A tryptophan on one of the target's helices marked the binding site, among acidic side chains and loops rich in glycine and serine. The target was a restriction endonuclease domain-containing protein from Actinomycetes, possibly just one domain of it, and the binder was a 66-residue minibinder. However believable they seem, the structures and binding outcomes described here were computed, and none was measured.

Target sequence: MQLRDLNVSRAVATDAGMFGIWRTSVFAHVSELDQWEDEIAEDSALSRQISDGAFVPLNIGGSGAFQATVRGVESPGQLSEREREYLLVSSEPYLLISDGELELGGLEGVGNYSGAETVGISLDSGQYAVVVHLLDWQAEPGSRGSDGKPAPNALPDFIVEIFADSRERSGYRTKVETFERP

Starting design: MKYRKYRIRWAAAQEAKKIAKERGLTSESDIDEFADLFLEFVDVENFDSFGELPDVIRDYFDEFMA

Predicted starting complex, target first:
């Protein structure tokens, strides 16, 4: 899929404290808990995979269910007026290397061990940058329906902008925390 | 840092489920043994409050039993 055609909106969940976008092929061999820990979940492994462009963290410091919109853009900051109104924070850009197939999901969904559901994302091979935006969707009037659940047209928790980029690897954020929090 | 607590809890649940399966835990009354297994792999410092702990254990035990 070409970048200009990328526009995916999904509800995702994690019990493991964060979710992300990752290159499927890197973790195809992961079938056991200790492999999962060694390849992604241990702090040094997570940092290495982020630095390598194999995993982009969407980390708000919690487990739960989240709505994410992932879209291709020419440059970051292509938020609507509505999205900008409720923007809390944007990340520095992360490196993302695609070989054609990525996944969006919770950290426990990396590899084949947990069986956790993930969202497949097709994106042409290349080097990209990713800026993650966190929105305060609950602050929008009418964001919840009468049943207390998010309204059908509520803004997402995350907007993930992906754009083609060729900067040196040292120019990308490598911290597992997507956002700096007080 | 905060993500680490949830990762550790999730991994502890997977260890507890593995051992619970090996021991043949199959009934609702086994939740106390499951709780003991879970707490072998995670310390209480990984919870935001003591009130949270029973709910987390219940949720993982229900997943195991499903």
């Amino acid at each position: 899929m070409q970048l200009r055609d990328l526009n995916v909106s999904r509800a995702v969940a994690t019990d493991a404290g964060m979710f992300g976008i990752w290159r499927t092929s890197v973790f195809a061999h992961v079938s056991e808990l200790d492999q999962w820990e060694d390849e992604i979940a241990e702090d040094s492994a997570l940092s290495r995979q982020i630095s390598d462009g194999a995993f982009v963290p969407l980390n708000i410091g919690g487990s739960g269910a989240f709505q994410a919109t992932v879209r291709g853009v020419e440059s970051p900051g292509q938020l609507s007026e509505r999205e900008r109104e409720y923007l809390l924070v944007s990340s520095e850009p992360y490196l993302l290397i695609s070989d054609g197939e990525l996944e969006l999901g919770g950290l426990e969904g990396v590899g084949n061990y947990s069986g956790a559901e993930t969202v497949g994302i097709s994106l042409d091979s290349g080097q990209y940058a990713v800026v993650v935006h966190l929105l305060d969707w609950q602050a929008e009037p009418g964001s919840r329906g009468s049943d207390g659940k998010p309204a059908p047209n509520a803004l997402p928790d995350f907007i993930v902008e992906i754009f083609a980029d060729s900067r040196e690897r040292s120019g990308y954020r490598t911290k597992v925390e997507t956002f700096e929090r007080p | 840092m905060k993500y680490r607590k949830y990762r550790i809890r999730w991994a502890a649940a997977q260890e507890a489920k593995k051992i619970a399966k090996e021991r043949g835990l199959t009934s609702e009354s086994d939740i106390d043994e499951f709780a003991d297994l879970f707490l072998e792999f995670v310390d209480v410092e990984n919870f935001d409050s003591f009130g949270e702990l029973p709910d987390v254990i219940r949720d993982y035990f229900d997943e195991f039993m499903a």

The binder met the site mainly with its first helix, which passed target G61 near one end, W36 in the middle and L33 further along.

## Round 1: Q14M

Q14M left predicted affinity about the same. The binder's glutamine, on helix 1, had rested against target L33 and Y113, whereas methionine lay against Y113 and S114. This looked like an even exchange of neighbors, and the starting design was kept.

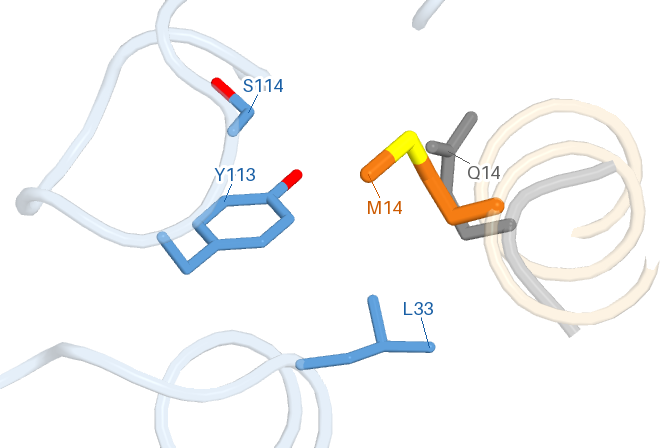
Q14M beside target L33, Y113 and S114, with the old side chain gray, the new one orange and target residues blue. The close-ups each come from a single predicted structure, whose polar contacts are dashed; the text goes by what most predictions agree on, which may be fewer bonds.

## Round 2: R7N

R7N was strongly disfavored by the calculation. Arginine had formed a salt bridge with target D43, hydrogen-bonded to the backbone of A41 and pressed against A41 and L107. With the shorter, neutral asparagine, the binder could not be placed reliably, suggesting that reach and charge mattered here. Arginine stayed.

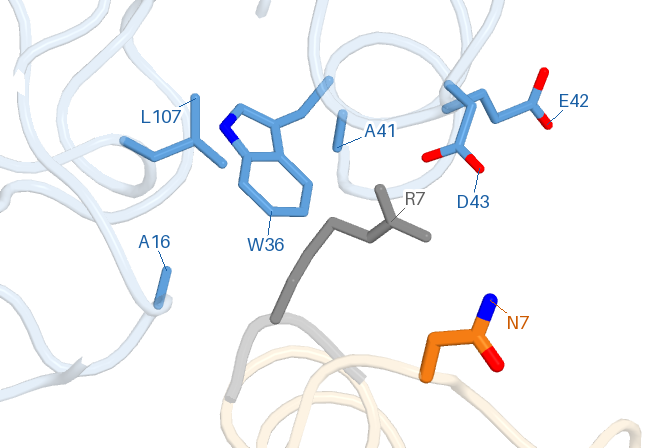
R7N laid onto the earlier design's pose, near target A41, D43 and L107.

## Round 3: Y6N

With Y6N, the binder was predicted to bind much worse, and the swap was dropped. Tyrosine had covered A16, G17, G62 and S63, small residues in two target loops. The variant had no dependable binding pose, perhaps because asparagine gave up the ring's broad surface without supplying anything in its place.

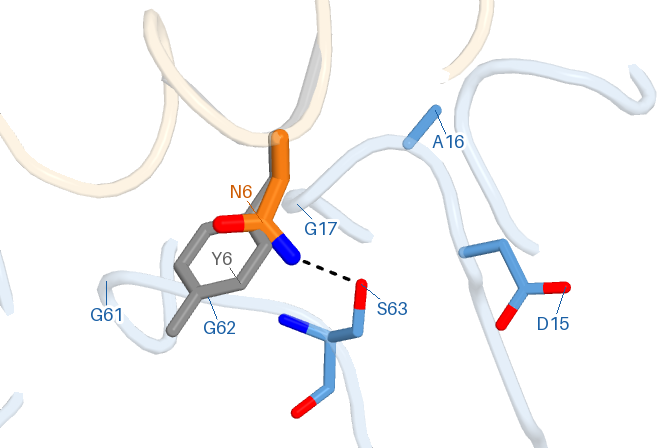
Y6N next to target A16, G17, G62 and S63.

## Round 4: Y6E

Predicted affinity was higher with Y6E, which became the best design so far. Glutamate let go of target A16 and G17 but stayed against G62 and S63, hydrogen-bonding to both the backbone and side chain of S63. Longer than asparagine and with two acceptor oxygens, it plausibly replaced the ring's packing with well-placed polar bonds.

Binder Y3 also changed partners. It left target D43 and L46, settled against G61 with a backbone-to-backbone hydrogen bond, and formed another hydrogen bond with E177.

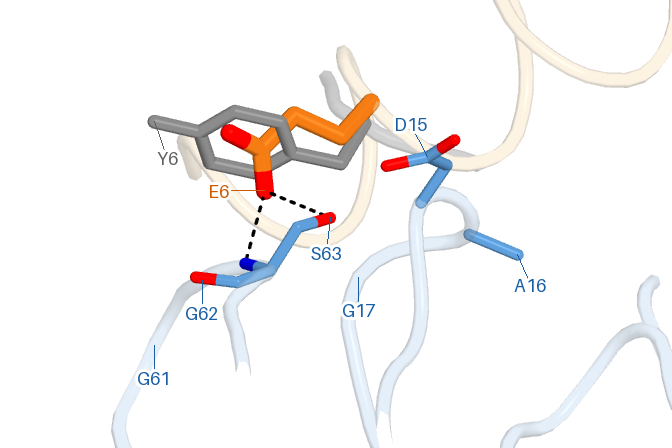
Y6E among target A16, G17, G61, G62 and S63.

## Round 5: K2S

K2S lowered predicted affinity and was not kept. At the start of helix 1, lysine and serine each only grazed target G61, so the local contacts did not explain the result. Elsewhere, binder Y3 lost its hydrogen bond to target E177, a possible cost, although binder E15 also ceased to sit near the like-charged target D34.

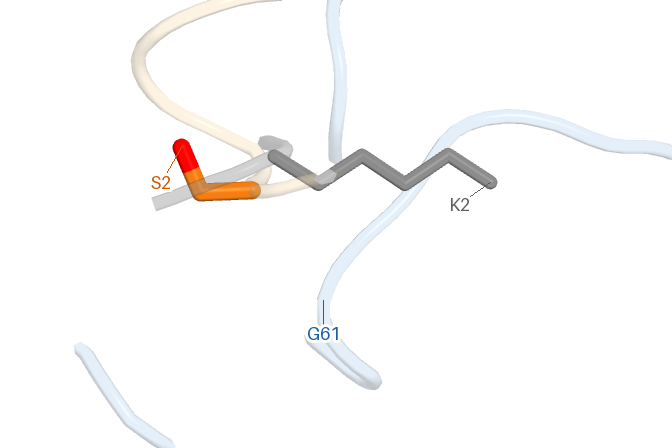
K2S near target G61.

## Round 6: R7N

Repeated on the design carrying E6, R7N gave much lower predicted affinity and was again discarded. Asparagine kept the hydrogen bond to the backbone of target A41 and touched A16 and L107, but the salt bridge to D43 was gone. Binder Y3 also lost its hold on target G61 and E177. New contacts from binder A11 to target W36 and binder E15 to target Y113 evidently did not compensate.

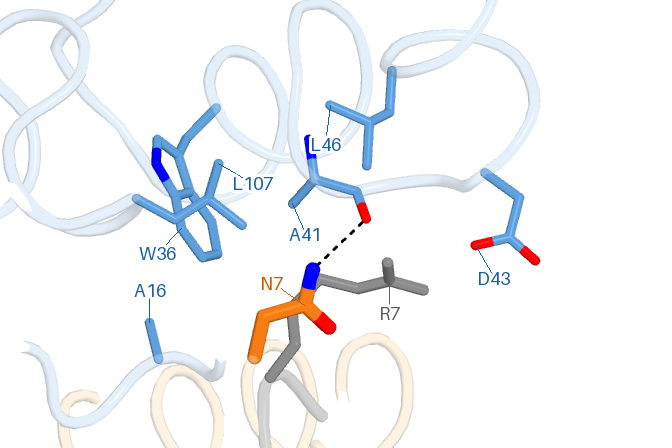
R7N with target A16, A41, D43 and L107.

## Round 7: E63R and A66R

Together, E63R and A66R made no clear difference to predicted binding. Binder E63, on helix 3, had been near the like-charged target D15, while the terminal A66 had no lasting partner. Reversing the charge could in principle have turned repulsion into attraction, but neither arginine engaged the target consistently. The pose shifted, bringing binder F50 against target L33 while binder Y3 lost its hydrogen bonds to target G61 and E177. Neither swap was carried forward.

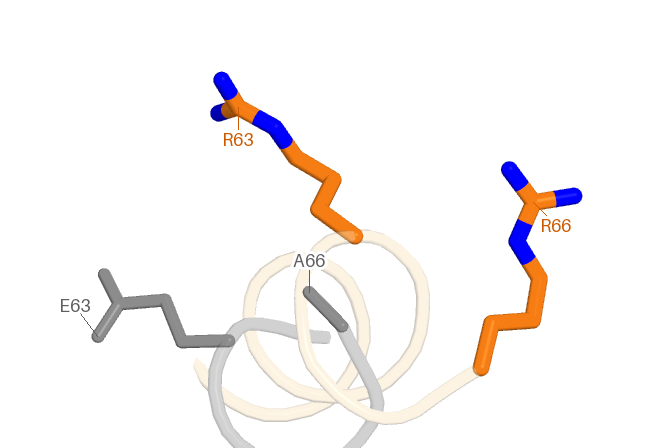
E63R and A66R, with the old binder laid onto the new pose and no target residue close enough to draw.

## Round 8: Q14M

Q14M, now combined with E6, was favored by the calculation and gave the best design so far. Glutamine had touched only target Y113 in this background, and the flexible, nonpolar methionine reached S114 as well. Unlike in round 1, position 14 had no contact with target L33 to surrender, which may explain the difference.

Along the same helix, binder R7 gained contact with target W36, and binder K18 formed a salt bridge with target E32. Binder E15 hydrogen-bonded to target Y113 and no longer lay near target D34.

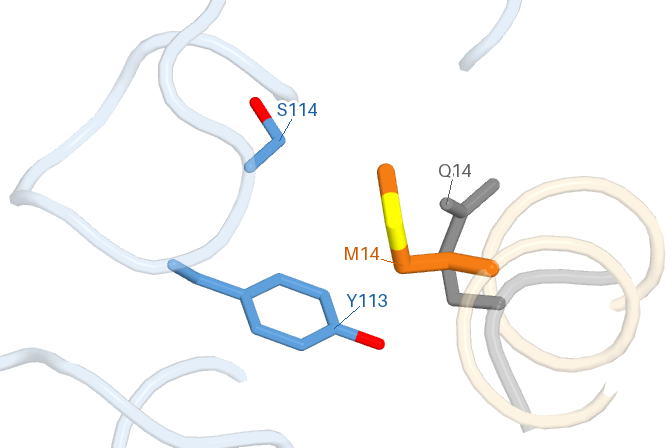
Q14M against target Y113 and S114.

## Round 9: W10S

Predicted affinity was far lower with W10S. The binder's tryptophan had filled the middle of the site, touching target D15, A16, W36, E108, Y113 and S114. Serine was probably too small and polar to cover that surface, and no trustworthy pose emerged. The swap was rejected.

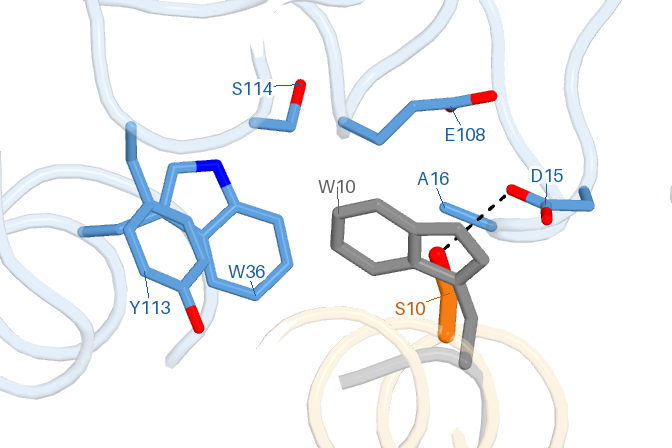
W10S amid target D15, A16, W36, E108, Y113 and S114.

## Round 10: E63R

The calculation disfavored E63R on its own, so glutamate remained. Neither side chain had a persistent target partner in this comparison, and any effect appeared indirect. Binder R4 lost its salt bridge to target D43, and binder Y3 lost its contact with target G17 and its backbone bond to G61. These losses may have outweighed gains such as binder F50 meeting target L33.

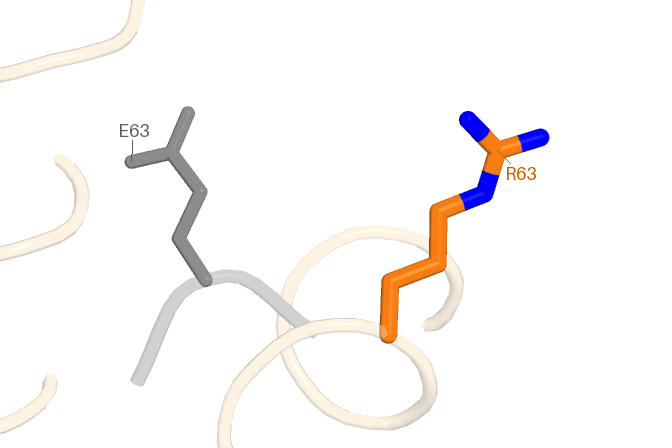
E63R, with the old binder superimposed on the new pose and no target residue near enough to show.

## Round 11: R7K

The R7K variant was predicted to bind worse and was set aside. Lysine preserved the salt bridge to target D43 and the hydrogen bond to the A41 backbone, but touched A16 in place of W36. Binder R4 even gained a salt bridge to target E177. The penalty was smaller than with asparagine, suggesting that positive charge did part of the job and arginine's longer, flat-ended side chain added to it.

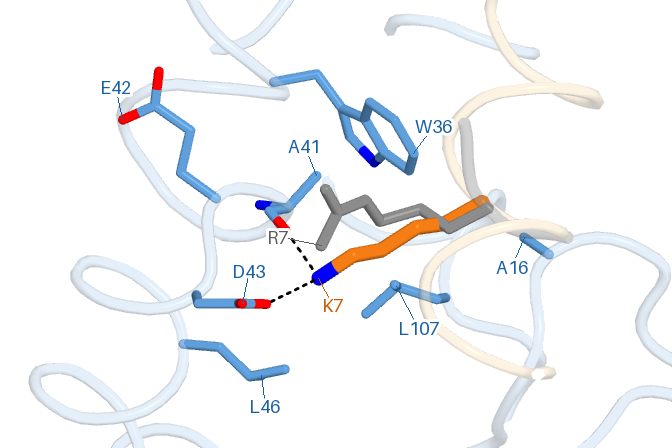
R7K near target A16, W36, A41, D43 and L107.

## Round 12: E15D

E15D sharply lowered predicted affinity. The binder's glutamate had leaned on target L33 and Y113 and hydrogen-bonded to the tyrosine. Aspartate carried the same charge on a chain one carbon shorter, yet left the binder's placement uncertain. Reach therefore seemed important, and E15 was retained.

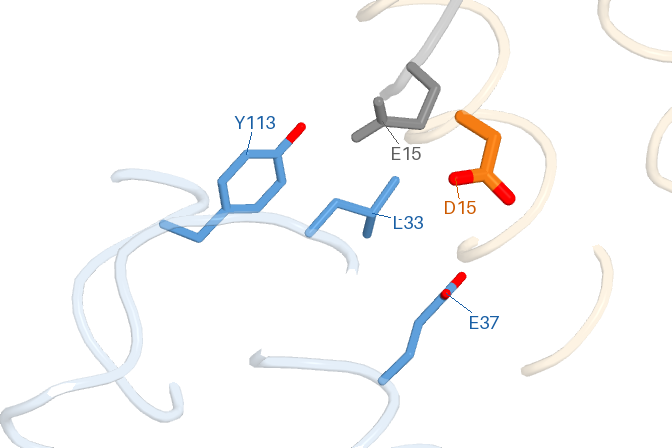
E15D beside target L33, E37 and Y113.

## Round 13: W10F and K17Q

The pair W10F and K17Q gave lower predicted affinity and was not adopted. Phenylalanine still met target D15, A16, E108 and S114, but missed W36 and Y113. Binder position 17 had no stable contact as either lysine or glutamine, and binder Y3 lost touch with target N59. This round could not assign the cost to either swap.

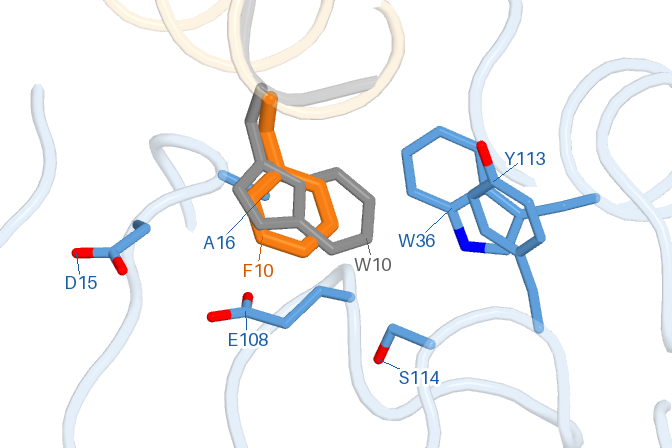
W10F with target D15, A16, W36, E108, Y113 and S114.

## Round 14: R4Y

After R4Y, the binder was predicted to bind far worse. Arginine had lain against target D43 and formed a salt bridge with it, alongside the one from binder R7. Neutral tyrosine could not supply that pairing, a likely reason why no reliable pose was found. R4 stayed.

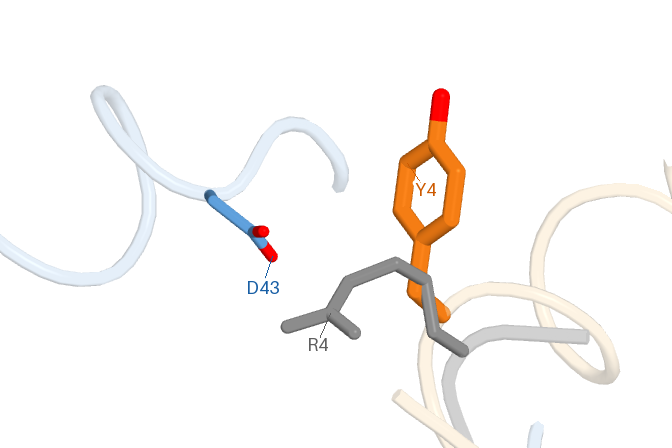
R4Y next to target D43.

## Round 15: W10F and M14K

Combining W10F with M14K was heavily disfavored by the calculation, and both were dropped. Phenylalanine again lacked the contacts with target W36 and Y113. Lysine stayed against target Y113 and S114 and added a hydrogen bond to the Y113 backbone, but binder Y3 came away from target N59 and G61. Placing a charge where methionine had packed may have been costly, though M14K was never tested alone.

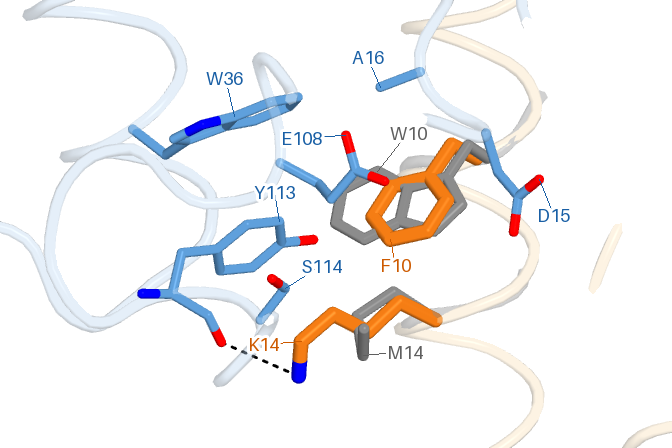
W10F and M14K near target W36, E108, Y113 and S114.

## Round 16: W10F and P54I

With W10F and P54I, predicted affinity was higher, and both entered the best design so far. Phenylalanine covered target D15, A16, E108 and S114, again without W36 and Y113. Binder position 54, on helix 3, made no sustained target contact before or after, so contacts did not explain the gain. Proline lacks the backbone hydrogen used in helical bonding, and replacing it might have steadied the binder's fold.

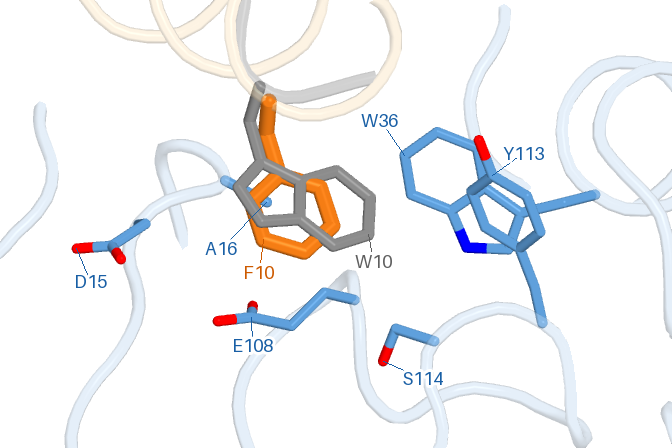
W10F surrounded by target D15, A16, W36, E108, Y113 and S114.

## Round 17: F10W

Reverting with F10W left predicted affinity essentially unchanged, so phenylalanine stayed. Tryptophan recovered the contacts with target W36 and Y113 to no evident benefit. Since either ring served with I54 present, the gain in round 16 probably came from P54I.

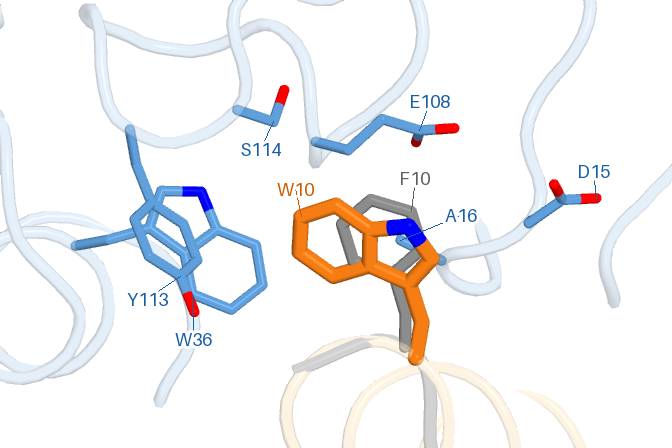
F10W among target D15, A16, W36, E108, Y113 and S114.

## The final design and what the predictions favored

The best design overall came from round 16 and carried Y6E, W10F, Q14M and P54I. It was predicted to bind far better than the start, with a confidently modelled interface.

Final design: MKYRKERIRFAAAMEAKKIAKERGLTSESDIDEFADLFLEFVDVENFDSFGELIDVIRDYFDEFMA

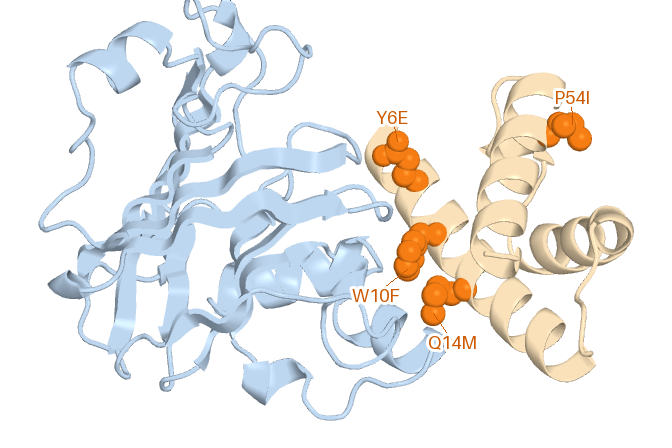
The final complex, with the target pale blue, the binder pale orange and side chains that differ from the start as orange spheres.

The predictions favored an interface carried by binder helix 1, with arginines at positions 4 and 7 facing target D43. At binder position 6, glutamate bonded to target S63 did best, while binder Y3 held target G61 and E177. Binder position 10 suited an aromatic ring, either phenylalanine or tryptophan once I54 was present. Further along, the favored arrangement put methionine at 14 against target Y113 and S114 (helpful only with binder E6), glutamate at 15 reaching target Y113, and lysine at 18 paired with target E32. Binder Y3 and K18 were never swapped, so their roles rested on modelled contacts alone. Away from the interface, isoleucine appeared preferable to proline at binder position 54.

The calculation argued against shortening binder R7 or E15, removing the positive charge at 4 or 7, and putting small polar residues at 2, 6 or 10. It also gave no reward for making binder E63 an arginine, even though that glutamate sat near the like-charged target D15 in the final model.